# Editing an antibody Fv against a cytochrome b5 heme-binding domain protein

The target is a eukaryotic protein containing a cytochrome b5 heme-binding domain. Its site spans helices and loops, mixing aromatic side chains with lysines.

Target sequence: MEFTPAQLIQYNGTDPSKPIYVAIKGRVFDVTTGKSFYGPGGAYAMFAGKDASRALAKMSKNDDDVTPSLDGLTEKEMGVLSDWEKKFEAKYPVVGRVV

Starting Fv: VH: EVQLVESGGGLVQPGGSLRLSCVASGFDFRYSIMNWVRQAPGKGLEWLSYIHHNSDYTYYADSVKGRFTISRDNAKNSMYLQMNSLRAEDTAVYYCVRDILVEILGVPDFVLASWGQGTLVTVSS VL: DIVMTQSPLSLPVTPGEPASISCRSSQSLYSLRLNELDWYLQKPGQSPQLLIYLASNRASGVPDRFSGSGSGTDFTLKISRVEAEDVGVYYCMQNYKIPTFGQGTRLEIK

The two are predicted to dock like this:
Amino acid sequence: MEFTPAQLIQYNGTDPSKPIYVAIKGRVFDVTTGKSFYGPGGAYAMFAGKDASRALAKMSKNDDDVTPSLDGLTEKEMGVLSDWEKKFEAKYPVVGRVV
Amino acid sequence: EVQLVESGGGLVQPGGSLRLSCVASGFDFRYSIMNWVRQAPGKGLEWLSYIHHNSDYTYYADSVKGRFTISRDNAKNSMYLQMNSLRAEDTAVYYCVRDILVEILGVPDFVLASWGQGTLVTVSS
Amino acid sequence: DIVMTQSPLSLPVTPGEPASISCRSSQSLYSLRLNELDWYLQKPGQSPQLLIYLASNRASGVPDRFSGSGSGTDFTLKISRVEAEDVGVYYCMQNYKIPTFGQGTRLEIK
Repeated sequence: MEFTPAQLIQYNGTDPSKPIYVAIKGRVFDVTTGKSFYGPGGAYAMFAGKDASRALAKMSKNDDDVTPSLDGLTEKEMGVLSDWEKKFEAKYPVVGRVV
Repeated sequence: EVQLVESGGGLVQPGGSLRLSCVASGFDFRYSIMNWVRQAPGKGLEWLSYIHHNSDYTYYADSVKGRFTISRDNAKNSMYLQMNSLRAEDTAVYYCVRDILVEILGVPDFVLASWGQGTLVTVSS
Repeated sequence: DIVMTQSPLSLPVTPGEPASISCRSSQSLYSLRLNELDWYLQKPGQSPQLLIYLASNRASGVPDRFSGSGSGTDFTLKISRVEAEDVGVYYCMQNYKIPTFGQGTRLEIK
């Protein structure tokens, strides 16, 4: 399935009838089983309904870092992002892509 | 109190089928990742499969892929393992196991934390 | 698959003395500052119970005489003073990829 950013934000956990999605490098993951962390009030709730690639690469919770941009990331930061991708792939289904 | 109760084990001939059930209580089953793990008599542990809260997302160990099917019914707080084309090496105690989400150093991670008592499957000609 | 190798496979221990169990993985389990290595105890006639998660974190209700350490490929479970209720089989497990378990270490009182 394909999601625009405007569509993706609908899955930010504010509607309890909908799953919670987080995108990484354009892939949309269903993180609903992680709702204690990604849902409202959770430590990474700012990522819900958004592409969190830059924030995850930088280990950042800064709202300005919650973007798909990989510009200027160091080799170490790209490695961290790869590790997050592997962690998400292990436990969260991929349900689509951001377009 | 978390409880996981497996049932449906028994004696079956090679090539036969059996369906295991696990009834869960004491947690929100709808949002839990659930697993099957088995232990052959006198042997170690082997992870078999997990299922996400959305039943469409499942994963299998190579040893059972194509023969076993994991499923769930969230309305009944139940998980199932349909086992087909059974072989002697499938003889084992089968455990229902719940993942829990923990957080260490700001990183969430899943852990196989709650185990049922197991149900014995014996495949013998 | 990641192969997990435990040693020793049999561990007779005098009550009150320390015990140490080694677990080695065929590849590093380190990711995001964590090691994806868990320890389980299966007491006689019981199902496995979580003892240590992410190399060094005690599960709820686990006595502080149990500790875990290590990083990367080499991990250790220690019991500072073995008690009779510690008898059973100890398993390490990696959760870095599809979970796999070590062969088990049978701890017995001698």

All structures and binding effects described here are computed, not measured. Antibody residues carry a VH or VL label and are numbered sequentially along each chain; unlabelled residues belong to the target. Each round edits the incumbent, the best design so far.

## VH Leu101Asp/Pro108Leu

Problem: What is the expected effect on binding?

Solution: Binding is expected to diminish, so the incumbent stays. VH residue 101 shifts from Gly34 to Phe37, while VH residue 108 keeps Phe37 but trades Trp84 for Tyr38 and Tyr44. Losing the rigid proline may reshape CDR-H3, though neither edit is tested alone.

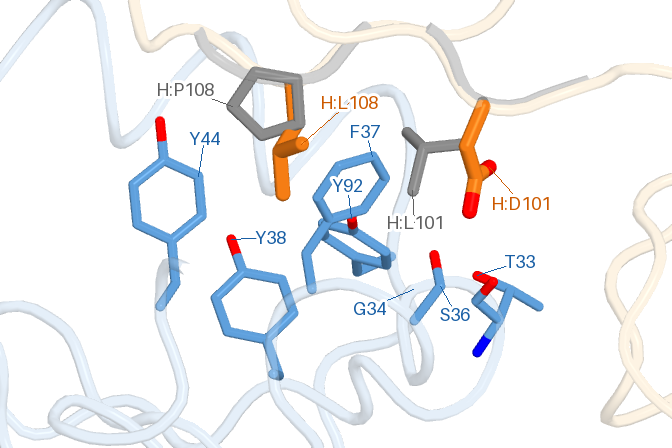
VH Leu101Asp/Pro108Leu near Gly34, Phe37 and Tyr44, with old side chains gray, new ones orange and target residues blue. Here and below, any dashes link polar atoms that lie close in one sampled model; some don't hold up in repeat predictions, and the text doesn't count them.

## VH His52Thr/Val107Ala

Problem: True or false: this pair weakens binding.

Solution: True, predicted binding falls sharply, and the pair is dropped. VH His52 normally packs against Lys91, Tyr92 and Pro93, and VH Val107 against Trp84 and Lys87. Smaller side chains may underfill both patches, but the edited complex cannot be modelled reliably.

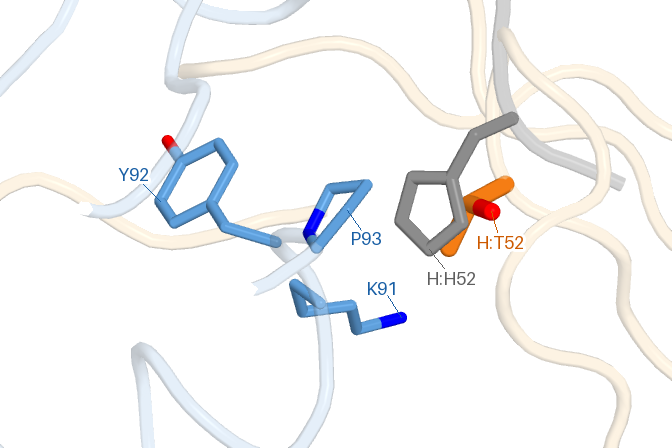
VH His52Thr with Lys91, Tyr92 and Pro93.

## VH Asp99Trp

Problem: Should we worry about binding after this edit?

Solution: No, predicted binding is about the same, and the incumbent stays. A salt bridge to Lys91 gives way to packing against that lysine. New hydrogen bonds, from VL Asn95 to Lys91 and VH Glu103 to Tyr44, may help compensate.

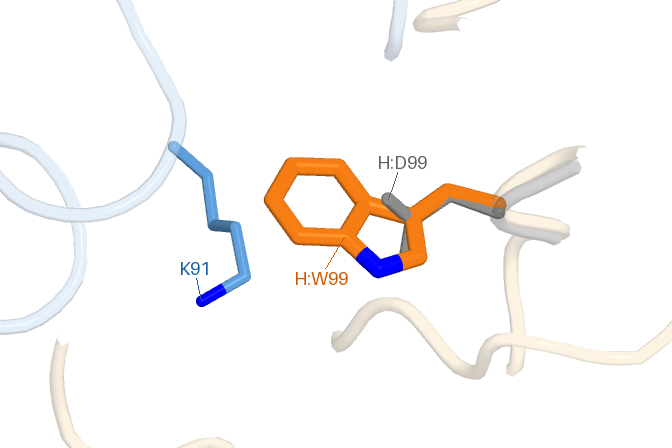
VH Asp99Trp beside Lys91.

## VH Asp99Ala/Phe110Trp and VL Ala59Phe

Problem: How does binding change?

Solution: Modelled binding erodes, so the edits are discarded. VH Ala99 loses the salt bridge, and VL residue 59 remains off the target. VH Phe110 lies against Thr33, Lys91 and Tyr92, whereas tryptophan keeps only Lys91, suggesting a poorer fit for the larger ring.

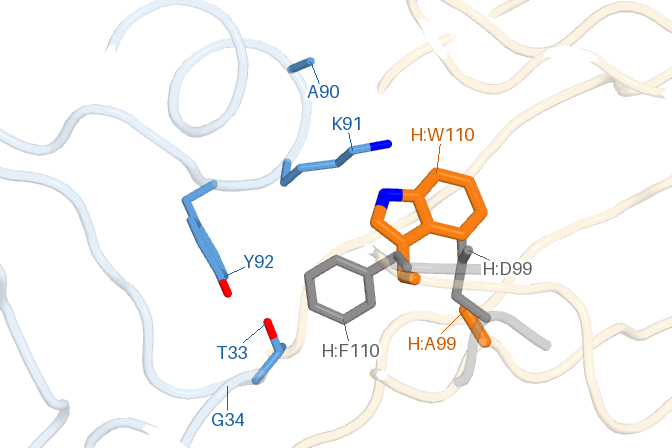
VH Asp99Ala/Phe110Trp with Thr33, Lys91 and Tyr92.

## VH Ile33Ser/Glu103Asp

Problem: What effect should we expect from this pair?

Solution: Binding is expected to diminish greatly, and the incumbent stands. Shortening these side chains may remove the packing of VH Ile33 against Thr33 and Lys91, and of VH Glu103 against Phe37. No dependable structure emerges to check this.

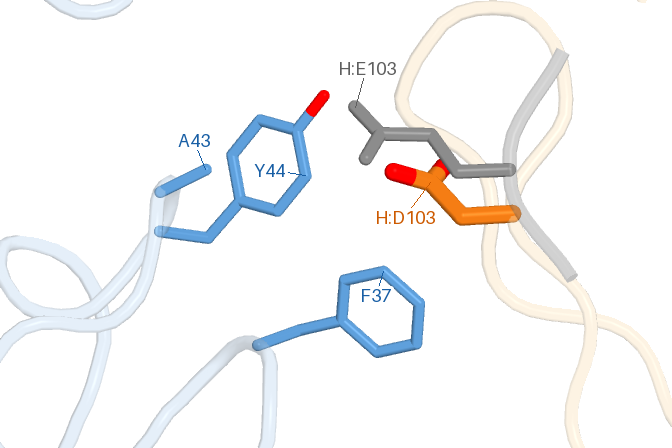
VH Glu103Asp near Phe37, Ala43 and Tyr44.

## VH Leu101Glu

Problem: True or false: this edit makes a weaker binder.

Solution: False, it is predicted to bind more strongly and becomes the incumbent. Glutamate keeps leucine's contact with Gly34, adds Phe37 and hydrogen-bonds to Ser36. Nearby, VH Glu103 exchanges Phe37 packing for a hydrogen bond to Tyr44. Reach probably matters, since the shorter aspartate tried earlier at VH 101 makes no Ser36 bond.

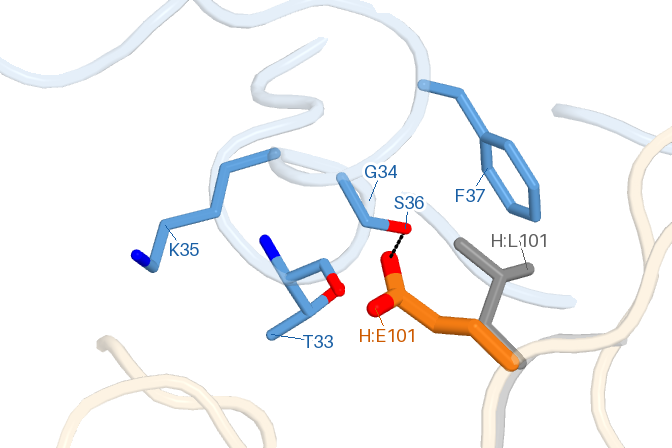
VH Leu101Glu with Gly34, Ser36 and Phe37.

## VH Phe110Met/Leu112Phe

Problem: Is there reason for concern about binding?

Solution: Yes, it is predicted to worsen, so neither edit is kept. VH Met110 holds Thr33 and Lys91 but loses Tyr92, which may prefer an aromatic partner. VH residue 112 makes no lasting contact in either form.

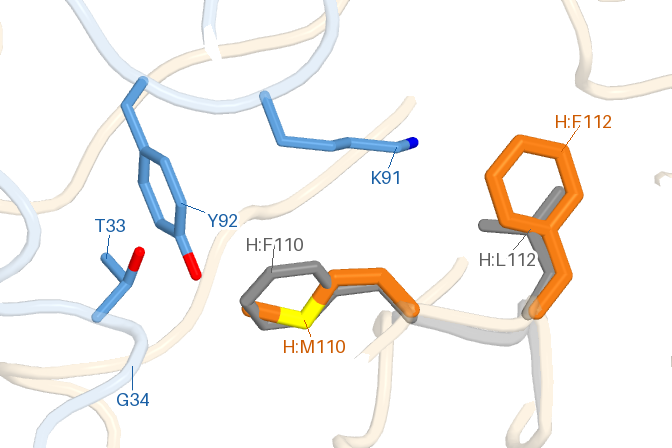
VH Phe110Met/Leu112Phe with Thr33, Lys91 and Tyr92.

## VH Gly106Tyr

Problem: Briefly, what does this do to binding?

Solution: It erodes predicted binding, and glycine stays. Tyrosine preserves the backbone hydrogen bond to Tyr44 and adds contacts with Met59, Ser60 and Lys61, so the contacts do not explain the loss. Perhaps the loop needs glycine's backbone freedom.

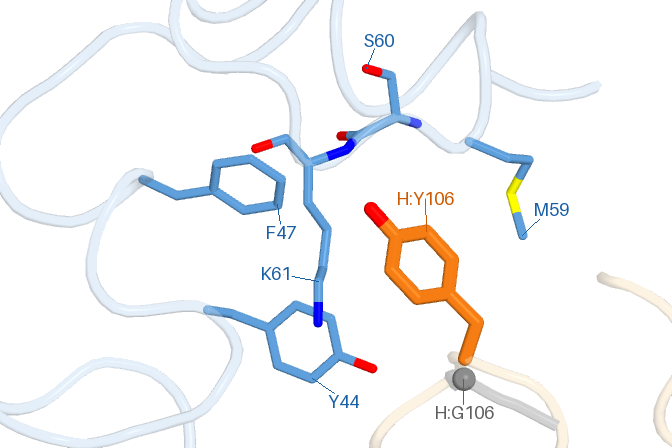
VH Gly106Tyr with Tyr44, Met59, Ser60 and Lys61.

## VH Val102His/Asp109Leu and VL Tyr96Asn

Problem: How is binding expected to respond?

Solution: It is expected to diminish, leaving the incumbent in place. VH Leu109 cannot keep aspartate's salt bridge to Lys87, and VH Pro108 slides off Phe37 and Tyr44. New backbone hydrogen bonds, from VH Leu109 to Lys91 and VL Asn96 to Lys87, apparently fail to compensate. VH residue 102 only grazes Phe37 either way.

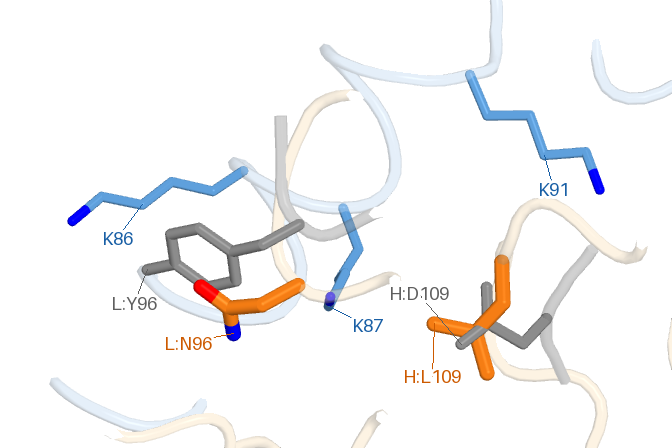
VH Asp109Leu and VL Tyr96Asn among Lys86, Lys87 and Lys91.

## VH Tyr31Glu/Phe110Glu

Problem: True or false: these edits loosen binding.

Solution: True, modelled binding is far weaker, and both are dropped. The glutamates form salt bridges with Lys35 and Lys91, but the rings' packing against Thr32, Thr33 and Tyr92 disappears, as does the VH Asp99 salt bridge. Charge pairing seems a poor substitute for aromatic packing here.

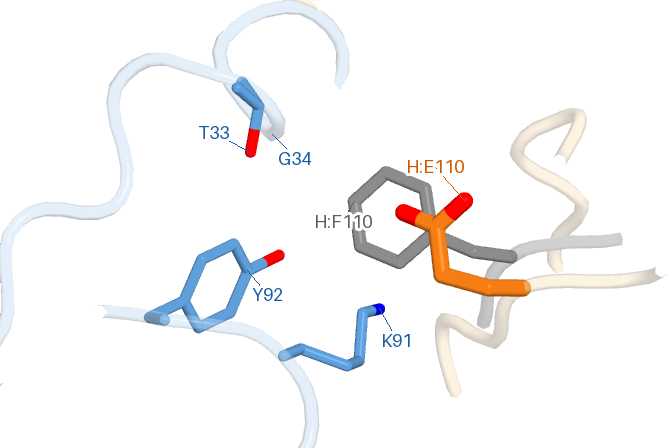
VH Phe110Glu with Thr33, Lys91 and Tyr92.

## VH Asp28Glu and VL Arg33Gly

Problem: Need we worry about this pair?

Solution: No, it is predicted to enhance binding and joins the incumbent. VH residue 28 still only brushes Lys35, VL residue 33 gives up a faint contact with Met59, and VH His53 gains packing against Asp30. These small shifts do not clearly explain the gain or single out either edit.

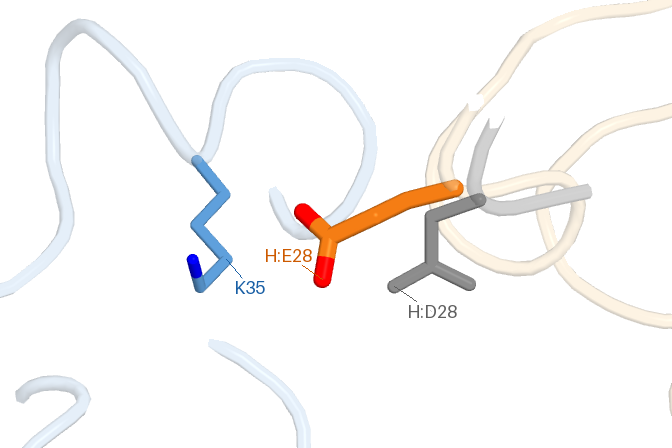
VH Asp28Glu near Lys35.

## VH Tyr50Asn/Asp109Glu

Problem: In short, what happens to binding?

Solution: Computed binding erodes, so the incumbent holds. VH Asn50 loses tyrosine's hydrogen bond to the Ala90 backbone, and VH His52 loses Thr33. VH Glu109 keeps the Lys87 salt bridge, so those losses are the likelier cause, although its extra length could also matter.

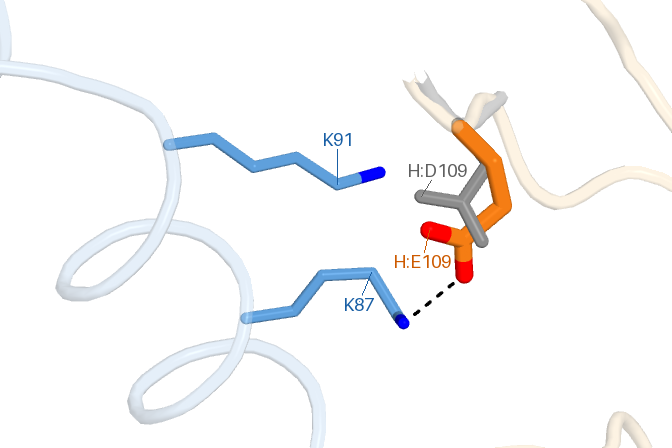
VH Asp109Glu with Lys87 and Lys91.

## VH His52Tyr/Phe110Trp

Problem: What is the expected effect of these edits?

Solution: Binding is expected to diminish greatly, and neither is retained. VH Tyr52 moves a hydrogen bond from the backbone of Lys91 to that of Asp30, while VH Trp110 keeps phenylalanine's partners. VH Ile33 and VH Asp99 both lose Lys91, so the larger rings may displace their neighbours.

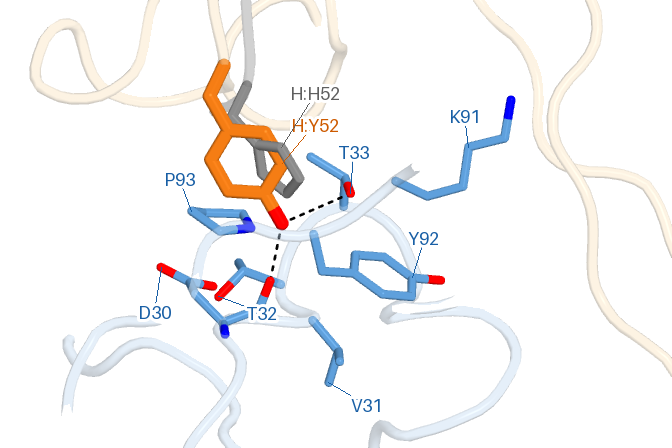
VH His52Tyr with Asp30, Thr33, Lys91, Tyr92 and Pro93.

## VH Ile104Glu/Ala113Gly and VL Ser31Leu

Problem: True or false: this set weakens binding.

Solution: False, predicted binding strengthens, and all three edits carry forward. Where serine only skims Asp83, VL Leu31 rests against Asp83, Lys86 and Lys87, plausibly using the lysines' hydrocarbon stems. VH His52 also shifts its hydrogen bond from the Lys91 backbone to that of Asp30. Neither edited VH position holds a target contact, but indirect contributions remain possible.

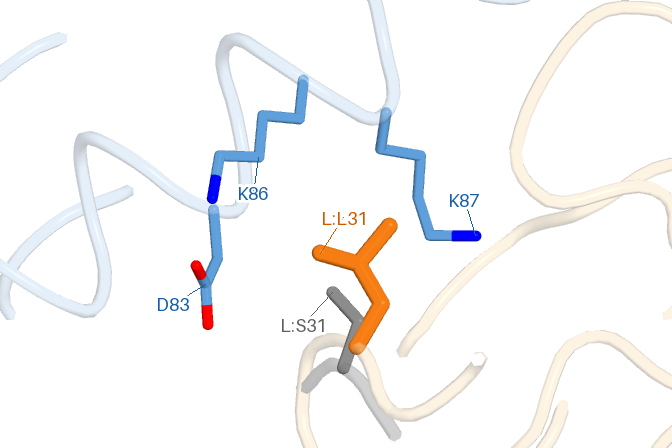
VL Ser31Leu with Asp83, Lys86 and Lys87.

## VH His52Tyr and VL Leu31Ser/Leu32Met

Problem: Should we be concerned for binding?

Solution: Yes, it is predicted to worsen greatly, and the incumbent stays. VL Ser31 surrenders leucine's packing, VL Met32 loses Lys87, and VH Tyr52 leaves Asp30 and Thr33 for Lys91 and Tyr92. Both chains may contribute to the decline.

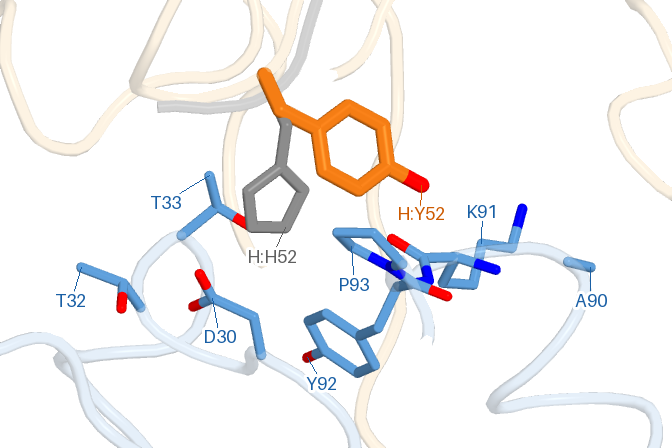
VH His52Tyr near Asp30, Thr33, Lys91 and Tyr92.

## VH Gly106Thr/Val107Pro

Problem: Put briefly, how does this pair alter binding?

Solution: It severely erodes modelled binding and is set aside. VH Pro107 still meets Trp84 and Lys87, but VH Thr106 loses the backbone hydrogen bond to Tyr44. Both replacements restrict the backbone and may distort the loop tip.

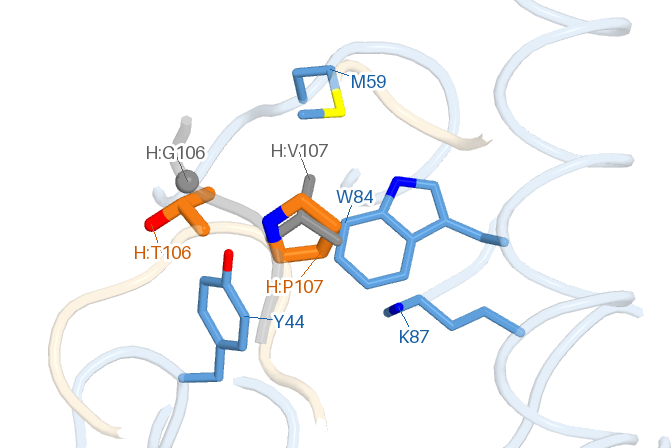
VH Gly106Thr/Val107Pro with Tyr44, Trp84 and Lys87.

## VL Asn95Arg/Tyr96Phe

Problem: What should we expect for binding?

Solution: A large drop is expected, so the incumbent remains. VL Arg95 loses asparagine's hydrogen bond to Lys91, and its positive charge probably suits this lysine-rich helix poorly. VL residue 96 is marginal to the interface with either ring.

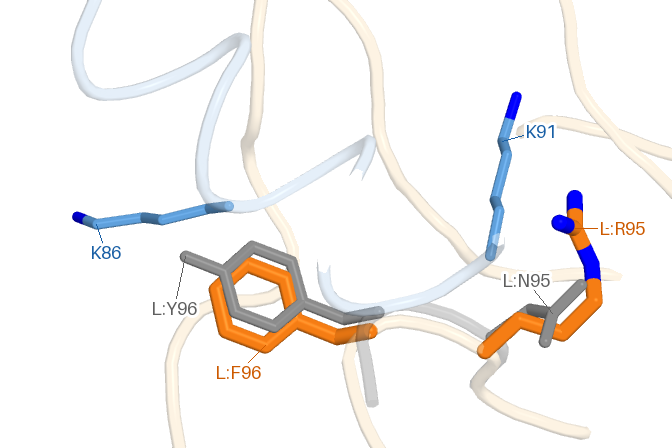
VL Asn95Arg/Tyr96Phe near Lys86 and Lys91.

## VH Ile33Val/Asp99Asn

Problem: True or false: these edits make a weaker binder.

Solution: False; predicted binding barely shifts, and the incumbent is kept. VH Val33 retains Thr33, but both edited positions let go of Lys91. VH Asp109 picks up a salt bridge to that lysine, which may offset the loss.

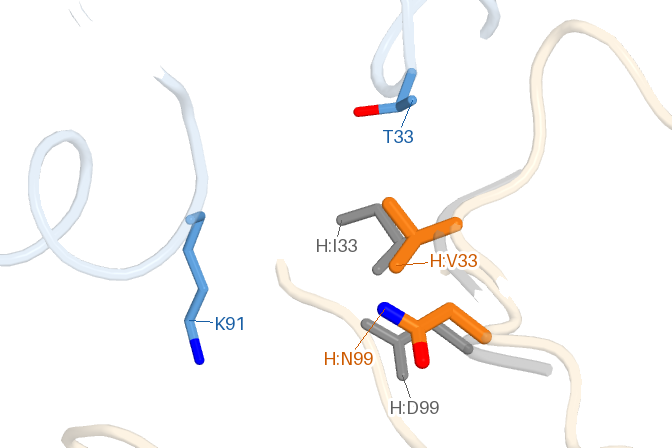
VH Ile33Val/Asp99Asn with Thr33 and Lys91.

## The final design and what the target favors

The overall best carries VH Asp28Glu/Leu101Glu/Ile104Glu/Ala113Gly and VL Ser31Leu/Arg33Gly, and is predicted to bind far better than the start. In its confidently modelled interface, VH Glu28 forms a salt bridge with Lys35.

Final Fv: VH: EVQLVESGGGLVQPGGSLRLSCVASGFEFRYSIMNWVRQAPGKGLEWLSYIHHNSDYTYYADSVKGRFTISRDNAKNSMYLQMNSLRAEDTAVYYCVRDIEVEELGVPDFVLGSWGQGTLVTVSS VL: DIVMTQSPLSLPVTPGEPASISCRSSQSLYLLGLNELDWYLQKPGQSPQLLIYLASNRASGVPDRFSGSGSGTDFTLKISRVEAEDVGVYYCMQNYKIPTFGQGTRLEIK

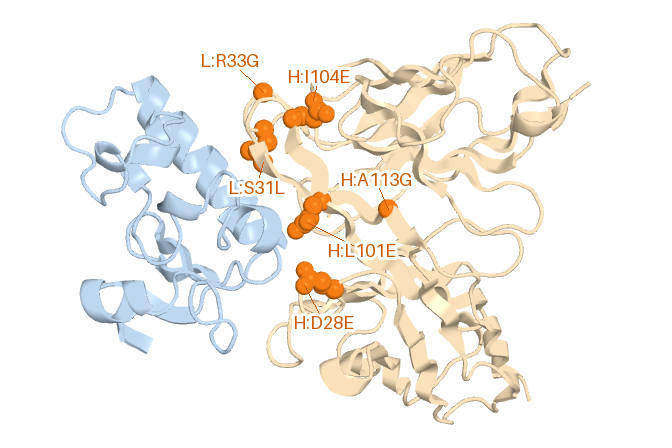
The final complex, with the target pale blue, the Fv pale orange and side chains that differ from the start as orange spheres.

The predictions favor closely fitted packing combined with well-placed acids. In CDR-H3, that means glutamate at VH 101 to reach Ser36, aspartate at VH 109 for Lys87, and phenylalanine at VH 110 against Thr33, Lys91 and Tyr92. VH Gly106, VH Val107 and VH Pro108 fit the loop to Phe37, Tyr44 and Trp84.

Elsewhere they favor VH Tyr31 against Thr32 and Lys35, a branched hydrophobic residue at VH 33, histidine at VH 52, leucines at VL 31 and 32 along the Asp83 helix, and VL Asn95 as a polar partner for Lys91. VH 99 tolerates losing its charge. Among the favored residues, only VH Glu101 and VH Gly106 are supported by single edits; the rest are inferred from combinations.

The predictions argue against constraining the CDR-H3 tip, resizing VH 52 or 110, swapping packed rings for charges, and placing arginine at VL 95. Extra contacts alone do not ensure better predicted binding.